# A minibinder against a Nannocystis protein-glutamate methylesterase

The starting design was a helical minibinder of 93 residues, directed at a protein-glutamate methylesterase from Nannocystis. All structures and binding effects described here were computed, and none was measured in an experiment.

Target sequence (possibly one domain of the protein): MTRADPTASRDIVVMGASAGGLTALFDIVRGLPRDFPAAVFVAMHMSPDNPGVLSDLLGRVAALPTALAEDRQAIERGRIYIARPDHHLLVKRAYVRVTRGPKENGFRPAVDPLFRSAALAYGARVIGVVLSGGLNDGTEGLLRITEAGGLAIAQDPAEATIPSMPLSAIQNVEVHSVLQAAAIPGLLSQLVLQSVADPNALGAPEVEDSAETGRALQQSQPVGARSPYTCPECGGALWELADGEKLLKFRCHVGHAFTAEVLLAEQGSKLEGALWGALRALEENAALYRQQAARTGSAGFLALSRQYGESAAEIEEYAATLRPLLHRTSVQLTPPAPTAPPPESPEGNED

Starting binder: SRGKGLTEDEILEVLRFFDQGVQNEEEVEFYLDLGMNAFNPSDDVEFRILVYFLDSLLVEVFNQQSLSLAYRQDIINRGVDFMEEVKEERARR

Backbone model:
């Protein structure tokens, strides 16, 4: 009797979420049984200032051991690995990488690097799940997963708080199922029992994803034509990837990558008519905002303190920018007197 | 008295806040009350979560143009006063 070599179960589950996806993750994670026979990897868009509280919160409701992934940590079934703030989580054969490679789609962690690396390492064993979020991170990764024989699942867009990520997946990828979040654990429990071809057992060479992330992505893609656009992350030139992909993509020399949709969203220029007439009137509040920044910072509310300071600095910067502009148009207008709260001695200068 | 620590239902509410933010005074008051009463600030992990949760809530309030300036300032003051009390209590142990 022959063994079922070279096969393995679908035992690699990757999940991606953004805005509105935390409650979906909660529903999925608490629905996975204690004996779930797969390794689970989670990337979600989060601030680099996040102190890792998500893994703590999810770990309290999960039956599975749940923690932030560590670089080169071994992959074990029955565990949930969460991407660290400001790092990509990459799946390799038998271990993960946790790296600070270039942002993709404006995020680190991003969903596409997780999904793409899993597809490269595990092929048909991968099940990818995309949840609520804006724009289309995860769609390229799901395309790679399905091309490798894996399965794609999308959260029902009618349920998703921000339906753009699951809609993009549904429109561009042959998804296996579209489900409400609470129904996904049941489907996963069935799918992870299926036997599929295992690329490791078939002797397929592991495609060298450089584990050093953005460099490998740039090198593995055809060099395209230079586009007229600049990278919103670094200001360098963007090159259009000319590979026949369903999705139009761009990449800069540093390795920042964008789909066309993400690039359009990032290019939104703030053409605010300078609030030139009113900005000086707001400078009177700048000193109060800086006082509030100090008070809230002392309370430990560092994000709120930064918000107060940034508001004050923005107002001060507008005044500094507006004064030369008002002088250039002085044929029509005289510069207005400063209206910021007066300092106790000579007027404080803006930066 | 402070809470004994987040329950599963309270964890869901915290995550719902991070997903949806706040839209009105009722929601602001609900989440401020959650922060003040559900967490166990003697536990170092819960204190770290509490600080991040309240900081995030107060940033949302700061930016919520549908709320009056006076109300936003009142909420921020209440959050700061609460955290100062919590920090004093932690320092005594």
């Amino acid at each position: 009797m022959t063994r079922a070599d070279p096969t393995a179960s679908r035992d690699i589950v990757v999940m991606g979420a953004s805005a509105g996806g935390l409650t979906a993750l909660f529903d999925i994670v608490r629905g996975l049984p204690r004996d779930f026979p797969a390794a689970v990897f989670v990337a979600m868009h989060m601030s680099p200032d996040n102190p890792g509280v998500l893994s703590d919160l999810l770990g309290r409701v999960a039956a599975l051991p749940t923690a932030l992934a560590e670089d080169r940590q071994a992959i074990e079934r029955g565990r949930i690995y969460i991407a660290r703030p400001d790092h990509h989580l990459l799946v390799k054969r038998a271990y993960v990488r946790v790296t600070r490679g270039p942002k993709e789609n404006g995020f680190r962690p991003a969903v596409d690097p997780l999904f793409r690396s899993a597809a490269l390492a595990y092929g048909a064993r991968v099940i990818g799940v995309v949840l609520s979020g804006g724009l289309n991170d995860g769609t390229e990764g799901l395309l790679r997963i399905t091309e490798a024989g894996g399965l794609a699942i999308a959260q029902d867009p009618a349920e998703a708080t921000i339906p753009s990520m699951p809609l993009s997946a549904i429109q561009n990828v042959e998804v296996h199922s579209v489900l409400q979040a609470a129904a996904i654990p049941g489907l996963l429990s069935q799918l992870v029992l299926q036997s599929v071809a295992d690329p490791n057992a078939l002797g397929a060479p592991e495609v060298e994803d450089s584990a050093e992330t953005g460099r490998a992505l740039q090198q593995s893609q055809p060099v395209g034509a230079r586009s007229p656009y600049t990278c919103p992350e670094c200001g360098g030139a963007l090159w259009e990837l000319a590979d026949g992909e369903k999705l139009l993509k761009f990449r800069c020399h540093v390795g920042h990558a964008f789909t066309a949709e993400v690039l359009l969203a990032e290019q939104g220029s703030k053409l605010e008519g300078a609030l030139w007439g009113a900005l000086r009137a707001l400078e009177e509040n700048a000193a109060l905002y800086r006082q509030q920044a100090a008070r809230t910072g002392s309370a430990g509310f560092l994000a709120l303190s930064r918000q107060y300071g940034e508001s004050a600095a923005e107002i001060e910067e507008y005044a500094a920018t507006l004064r030369p502009l008002l002088h250039r148009t002085s044929v029509q207008l005289t510069p207005p007197a400063p209206t910021a709260p007066p300092p106790e001695s000579p007027e404080g200068n803006e930066d | 008295s402070r809470g004994k620590g987040l329950t599963e239902d309270e964890i869901l509410e915290v995550l719902r806040f991070f997903d949806q933010g706040v839209q009105n005074e009722e929601e602001v008051e609900f989440y401020l009350d959650l922060g003040m009463n559900a967490f166990n600030p003697s536990d170092d992990v819960e204190f770290r979560i509490l600080v991040y949760f309240l900081d995030s809530l107060l940033v949302e309030v700061f930016n919520q143009q549908s709320l009056s300036l006076a109300y936003r300032q009142d909420i921020i003051n209440r959050g700061v006063d609460f955290m100062e009390e919590v920090k004093e209590e932690r320092a005594r142990r």

In the model, binder helix 1 laid Ile11, Leu12, Leu15 and Phe18 over a largely hydrophobic target surface around Leu22, Phe26 and Leu57, while binder Asp19 hydrogen-bonded to the target backbone from Gly20 to Thr23. Helix 3 rested against target Val53 and formed salt bridges with Asp56 and Arg60. Further along, helices 3 and 4 met a second target patch between Arg295 and Tyr308. Mutations below always refer to the binder, and each mutant was compared with the best design so far, called the working design.

1. Glu8Asp/Leu12Val shortened two side chains in helix 1. Glu8 had touched target Val61, and Leu12 had lain against Thr23 and Phe26. The mutant was predicted to bind more weakly and was set aside. It gave no reliable pose, but reduced reach toward Phe26 and the lower helix propensity of both replacements are possible causes.

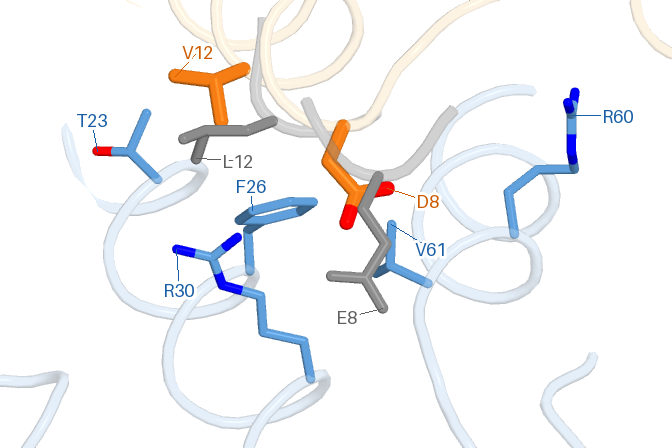
Glu8Asp/Leu12Val near target Thr23, Phe26 and Val61, with old side chains in gray, new ones in orange and target residues in blue. Each close-up shows one of several predicted models, with close polar atoms joined by dashes; the text follows the consensus of the predictions, so the two can differ.

2. Leu54Gln/Asn63Thr altered helix 3, where Leu54 had contacted target Phe301 and Asn63 had hydrogen-bonded to Gln307. Predicted binding fell sharply, and the pair was dropped. No placement could be trusted. Making a leucine polar may have disturbed packing against the target or within the binder itself.

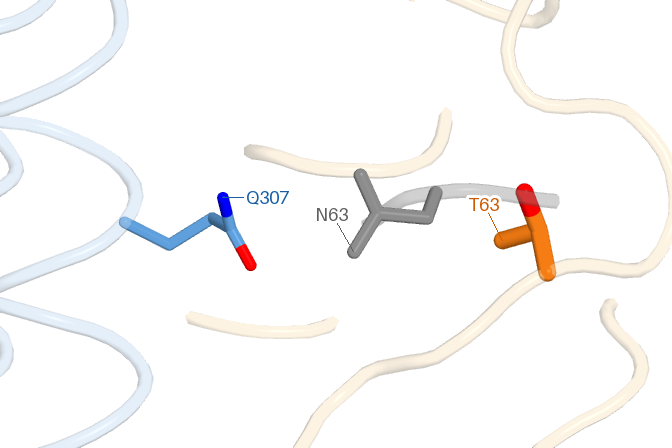
Asn63Thr beside target Gln307, with the mutant superimposed on the earlier pose.

3. Phe18Ser/Glu46Arg/Asn77Gly touched three helices. Phe18 had rested on target Leu22, Glu46 had paired with Arg60, and Asn77 had hydrogen-bonded to Arg295. The combination was predicted to diminish binding greatly and was discarded. Its pose was uncertain, and each change was a plausible liability: serine removed hydrophobic surface, arginine brought like charges together, and glycine tends to loosen a helix.

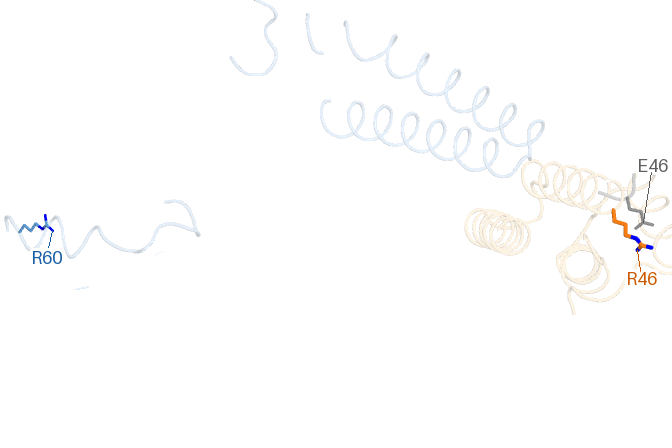
Glu46Arg opposite target Arg60.

4. Leu12Phe/Tyr52Trp enlarged two contact residues. Leu12 had met target Thr23 and Phe26, and Tyr52 had covered Asn50, Pro51 and Val53. The mutant was predicted to bind more tightly and became the working design. Phe12 kept the same partners, while Trp52 retained Pro51 and Val53 but left Asn50; binder Leu15 also lost touch with target Leu57. Broader rings may have covered the nonpolar surface better, although the contribution of each was not separated.

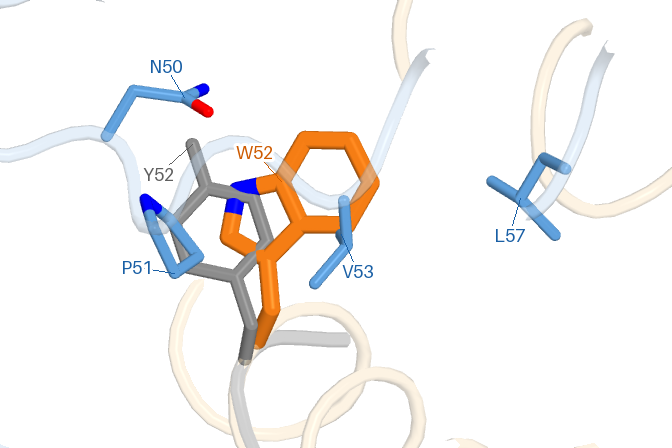
Tyr52Trp near target Asn50, Pro51 and Val53.

5. Val51Ile/Lys87Phe changed residues facing the second patch. Val51 had only grazed target Gly300 and Phe301, and Lys87 had hydrogen-bonded to the backbone of Ser298. Predicted binding was essentially unchanged, so neither mutation was kept. Ile51 remained marginal and Phe87 settled against Ala299, apparently trading a polar contact for a nonpolar one of similar worth.

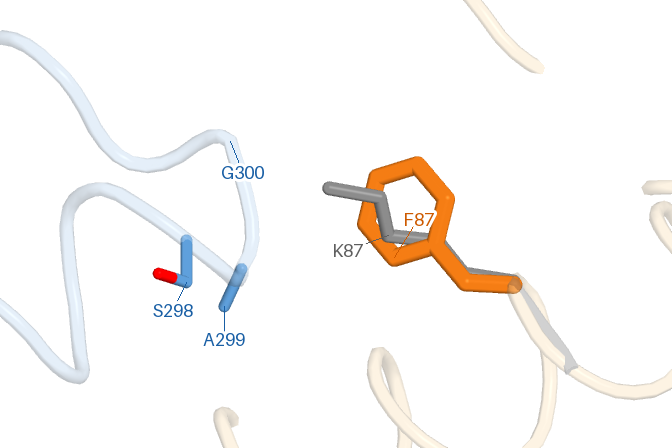
Lys87Phe beside target Ser298, Ala299 and Gly300.

6. Ile11Tyr/Asp19Thr returned to helix 1. Ile11 had nestled among target Phe26, Leu57, Arg60 and Val61, while Asp19 had hydrogen-bonded to the backbone of Gly21, Leu22 and Thr23 and to the Thr23 side chain. The mutant was predicted to bind far more weakly and was rejected, with no dependable pose. Tyrosine may have crowded the hollow. Threonine also lacked a carboxylate, a group well suited to the exposed backbone NH groups at the start of a target helix.

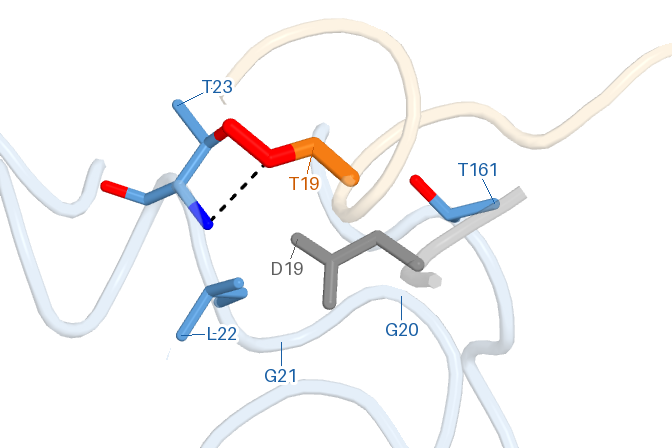
Asp19Thr against the target segment from Gly20 to Thr23.

7. Phe12Leu/Asp19Glu/Ser42Asp restored the leucine facing target Thr23 and Phe26, lengthened the acid that met Gly20 to Thr23, and charged a loop position with no persistent target contact. These mutations were predicted to diminish binding severely and were abandoned. The complex could not be modelled with confidence. Glutamate preserved the charge at position 19, but its extra methylene may have misplaced the carboxylate.

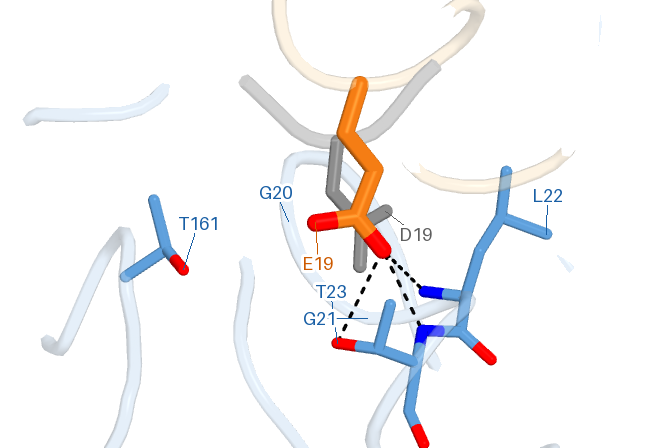
Asp19Glu near target Gly20 to Thr23 and Thr161.

8. Glu8Pro/Gln23Ser replaced a glutamate that, in the working design, touched target Val61 and formed a salt bridge with Arg30. Gln23 lay in a loop without a regular partner. The pair was predicted to boost binding and was carried forward. Pro8 still touched Val61 and Ser23 stayed clear of the target. The salt bridge disappeared, as did the contacts of binder Ile11 with Val61 and of binder Leu54 and Asp55 with Phe301. The contacts therefore did not explain the gain; proline may have steadied the beginning of helix 1.

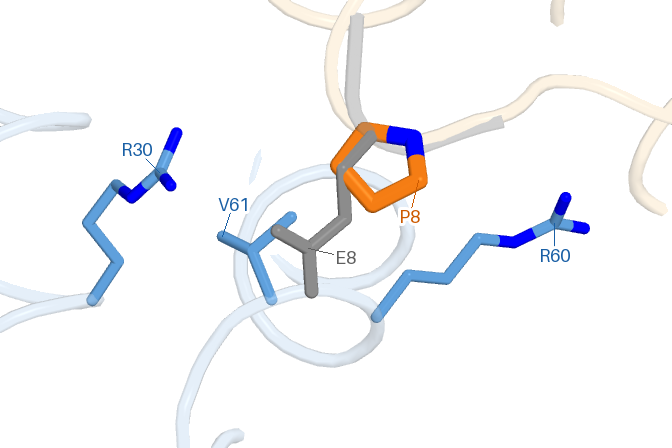
Glu8Pro near target Arg30, Arg60 and Val61.

9. Arg2Tyr/Glu27Gln removed charges from the N-terminal loop and helix 2, at positions that had no lasting hold on the target. The mutant was predicted to bind about as well as the working design, which was retained. Neither new residue engaged the target.

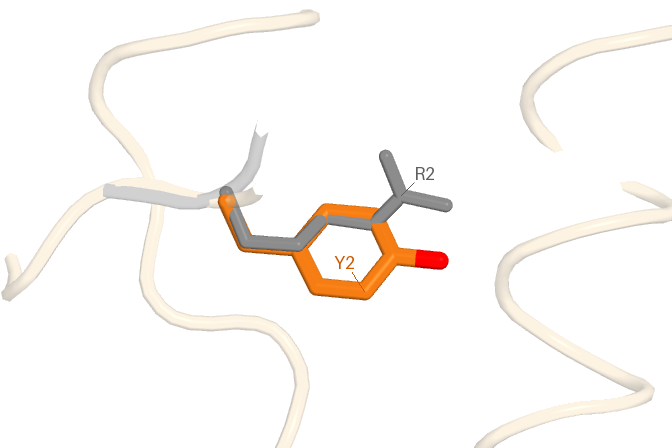
Arg2Tyr, with the earlier binder overlaid on the new pose and no target residue near enough to show.

10. Phe12Leu/Asp19Glu revisited the residue on target Phe26 and the acid at Gly20 to Thr23, this time leaving Ser42 alone. Much weaker binding was predicted, and the pair was not adopted. Again no credible pose emerged. Ser42Asp was thus unnecessary for such a loss, and since the starting design had docked with Leu12, suspicion fell mainly on Glu19.

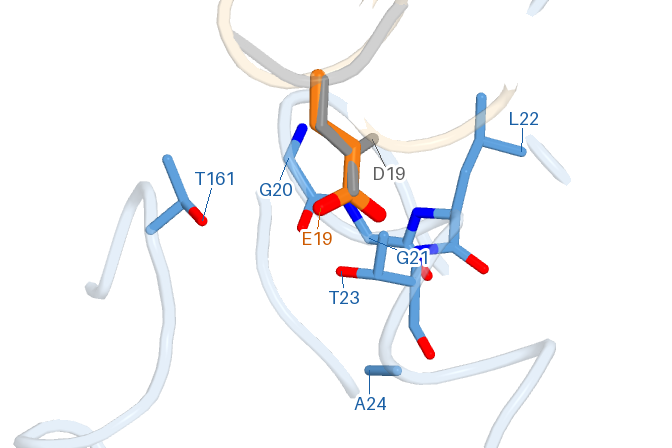
Asp19Glu near target Gly20 to Ala24 and Thr161, with the mutant superimposed on the earlier pose.

11. Gln20Met/Val45Thr/Asp81Glu altered helices 1, 3 and 4. Val45 had lain against target Asp56, whereas Gln20 and, by this stage, Asp81 had no consistent partner. The mutant was predicted to bind more tightly and took over as the working design. Met20 reached target Thr161, Thr45 remained on Asp56, and Glu81 stayed unengaged. The added methionine contact and a more polar neighbor for Asp56 could each have helped.

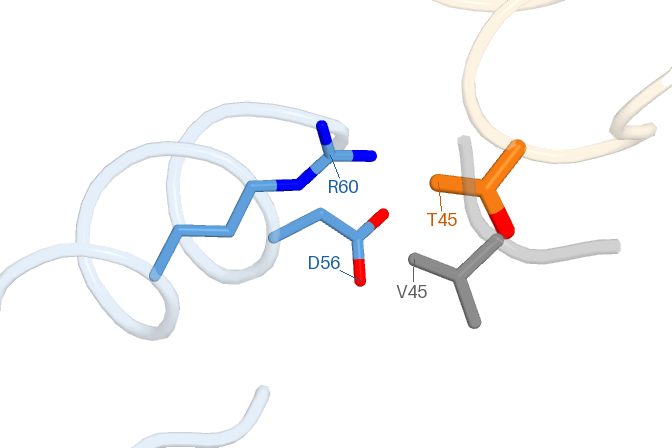
Val45Thr beside target Asp56 and Arg60.

12. Glu27Gln/Glu60Ala neutralized acids in helices 2 and 3, neither in steady contact with the target. The predicted effect on binding was negligible, and the working design stood. Both replacements remained outside the interface, where these charges seemed to matter little.

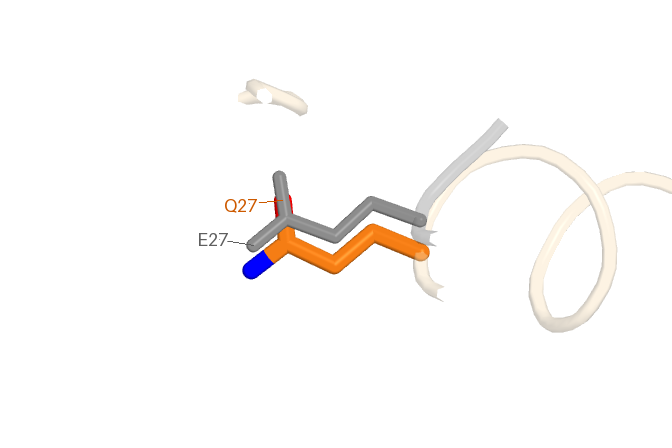
Glu27Gln, with no target residue close enough to be drawn.

13. Pro8Met/Glu46Asp exchanged the proline on target Val61 and shortened the glutamate that both lay along Arg60 and paired with its charge. The changes were predicted to diminish binding and were left behind. Met8 reached Phe26 as well as Val61, and binder Ile11 regained Val61. Asp46 kept the salt bridge but no longer packed against Arg60. That loss, or the loss of proline's rigidity, may have outweighed the added contacts.

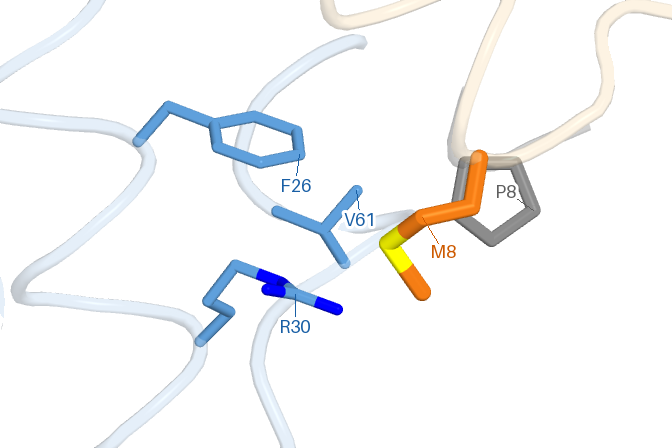
Pro8Met near target Phe26, Arg30 and Val61.

14. Asp19Glu/Ile49Leu combined the longer acid at target Gly20 to Thr23 with an isomer of the helix 3 residue that covered Val53 and Leu57. The mutant was predicted to bind far more weakly and was not kept. Leu49 preserved both contacts. Glu19 still hydrogen-bonded to Leu22 and Thr23 and gained Thr161, but it lost the Gly21 backbone bond, and neither it nor binder Phe18 packed against Leu22 any longer. The longer side chain probably pushed this end of helix 1 out of position, consistent with the other Glu19 mutants, though the mutation was never tested alone.

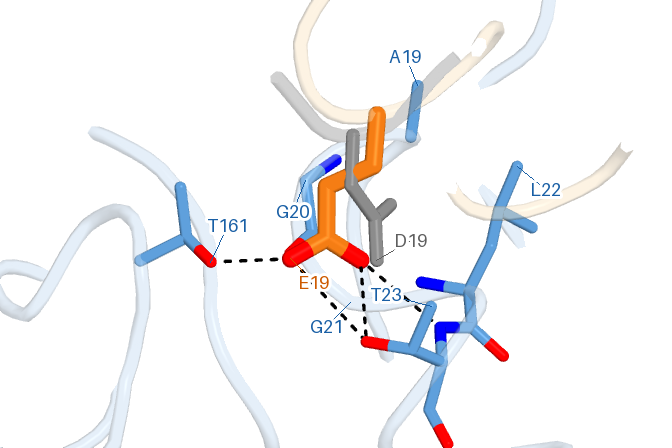
Asp19Glu against target Ala19 to Thr23 and Thr161.

15. Phe12Leu/Phe62Pro reduced the residue on target Thr23 and Phe26 and put proline into helix 3, where Phe62 no longer met the target reliably. Predicted binding stayed about level, so the working design was left as it was. Leu12 held both partners, Pro62 had none, and binder Asp43 gained a salt bridge with target Arg60. Leucine thus appeared acceptable at position 12, further implicating Glu19 in the earlier losses.

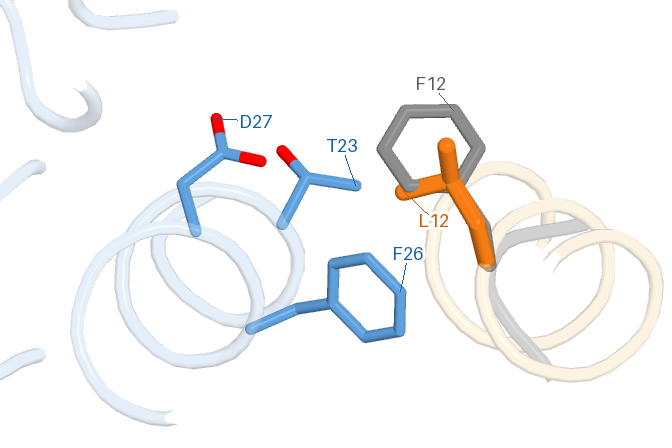
Phe12Leu beside target Thr23, Phe26 and Asp27.

The best design overall was mutant 11, which carried Glu8Pro/Leu12Phe/Gln20Met/Gln23Ser/Val45Thr/Tyr52Trp/Asp81Glu. It was predicted to bind far more tightly than the starting design. Its confidently modelled interface no longer included the second patch.

Final binder: SRGKGLTPDEIFEVLRFFDMGVSNEEEVEFYLDLGMNAFNPSDDTEFRILVWFLDSLLVEVFNQQSLSLAYRQDIINRGVEFMEEVKEERARR

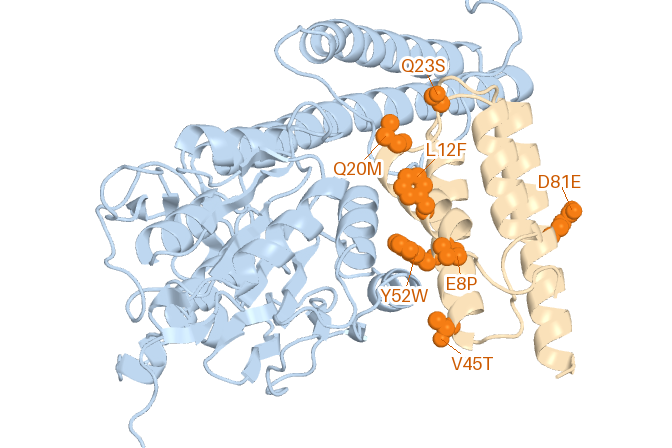
The final complex, with the target in pale blue, the binder in pale orange and side chains that differ from the start as orange spheres.

The predictions favored a compact interface built from binder helices 1 and 3. The clearest preference was for aspartate at binder position 19, facing the target backbone from Gly21 to Thr23. Beside it, the target surface of Leu22, Phe26, Val53 and Leu57 was best served by hydrophobic side chains: Ile11, Phe or Leu at 12, Leu15, Phe18 and Ile49. Binder Glu46 and Arg48 supplied opposite charges to target Arg60 and Asp56. At the rim, the favored combinations placed Pro8 on target Val61, Met20 on Thr161, Thr45 on Asp56 and Trp52 on Pro51 and Val53.

The predictions argued most consistently against glutamate at position 19. Threonine there, tyrosine at 11, valine at 12, serine at 18, glutamine at 54, and arginine or aspartate at 46 also belonged to weaker mutants, although each came with other mutations. Removing charges away from the interface brought no predicted benefit, and extra contacts did not by themselves ensure tighter predicted binding.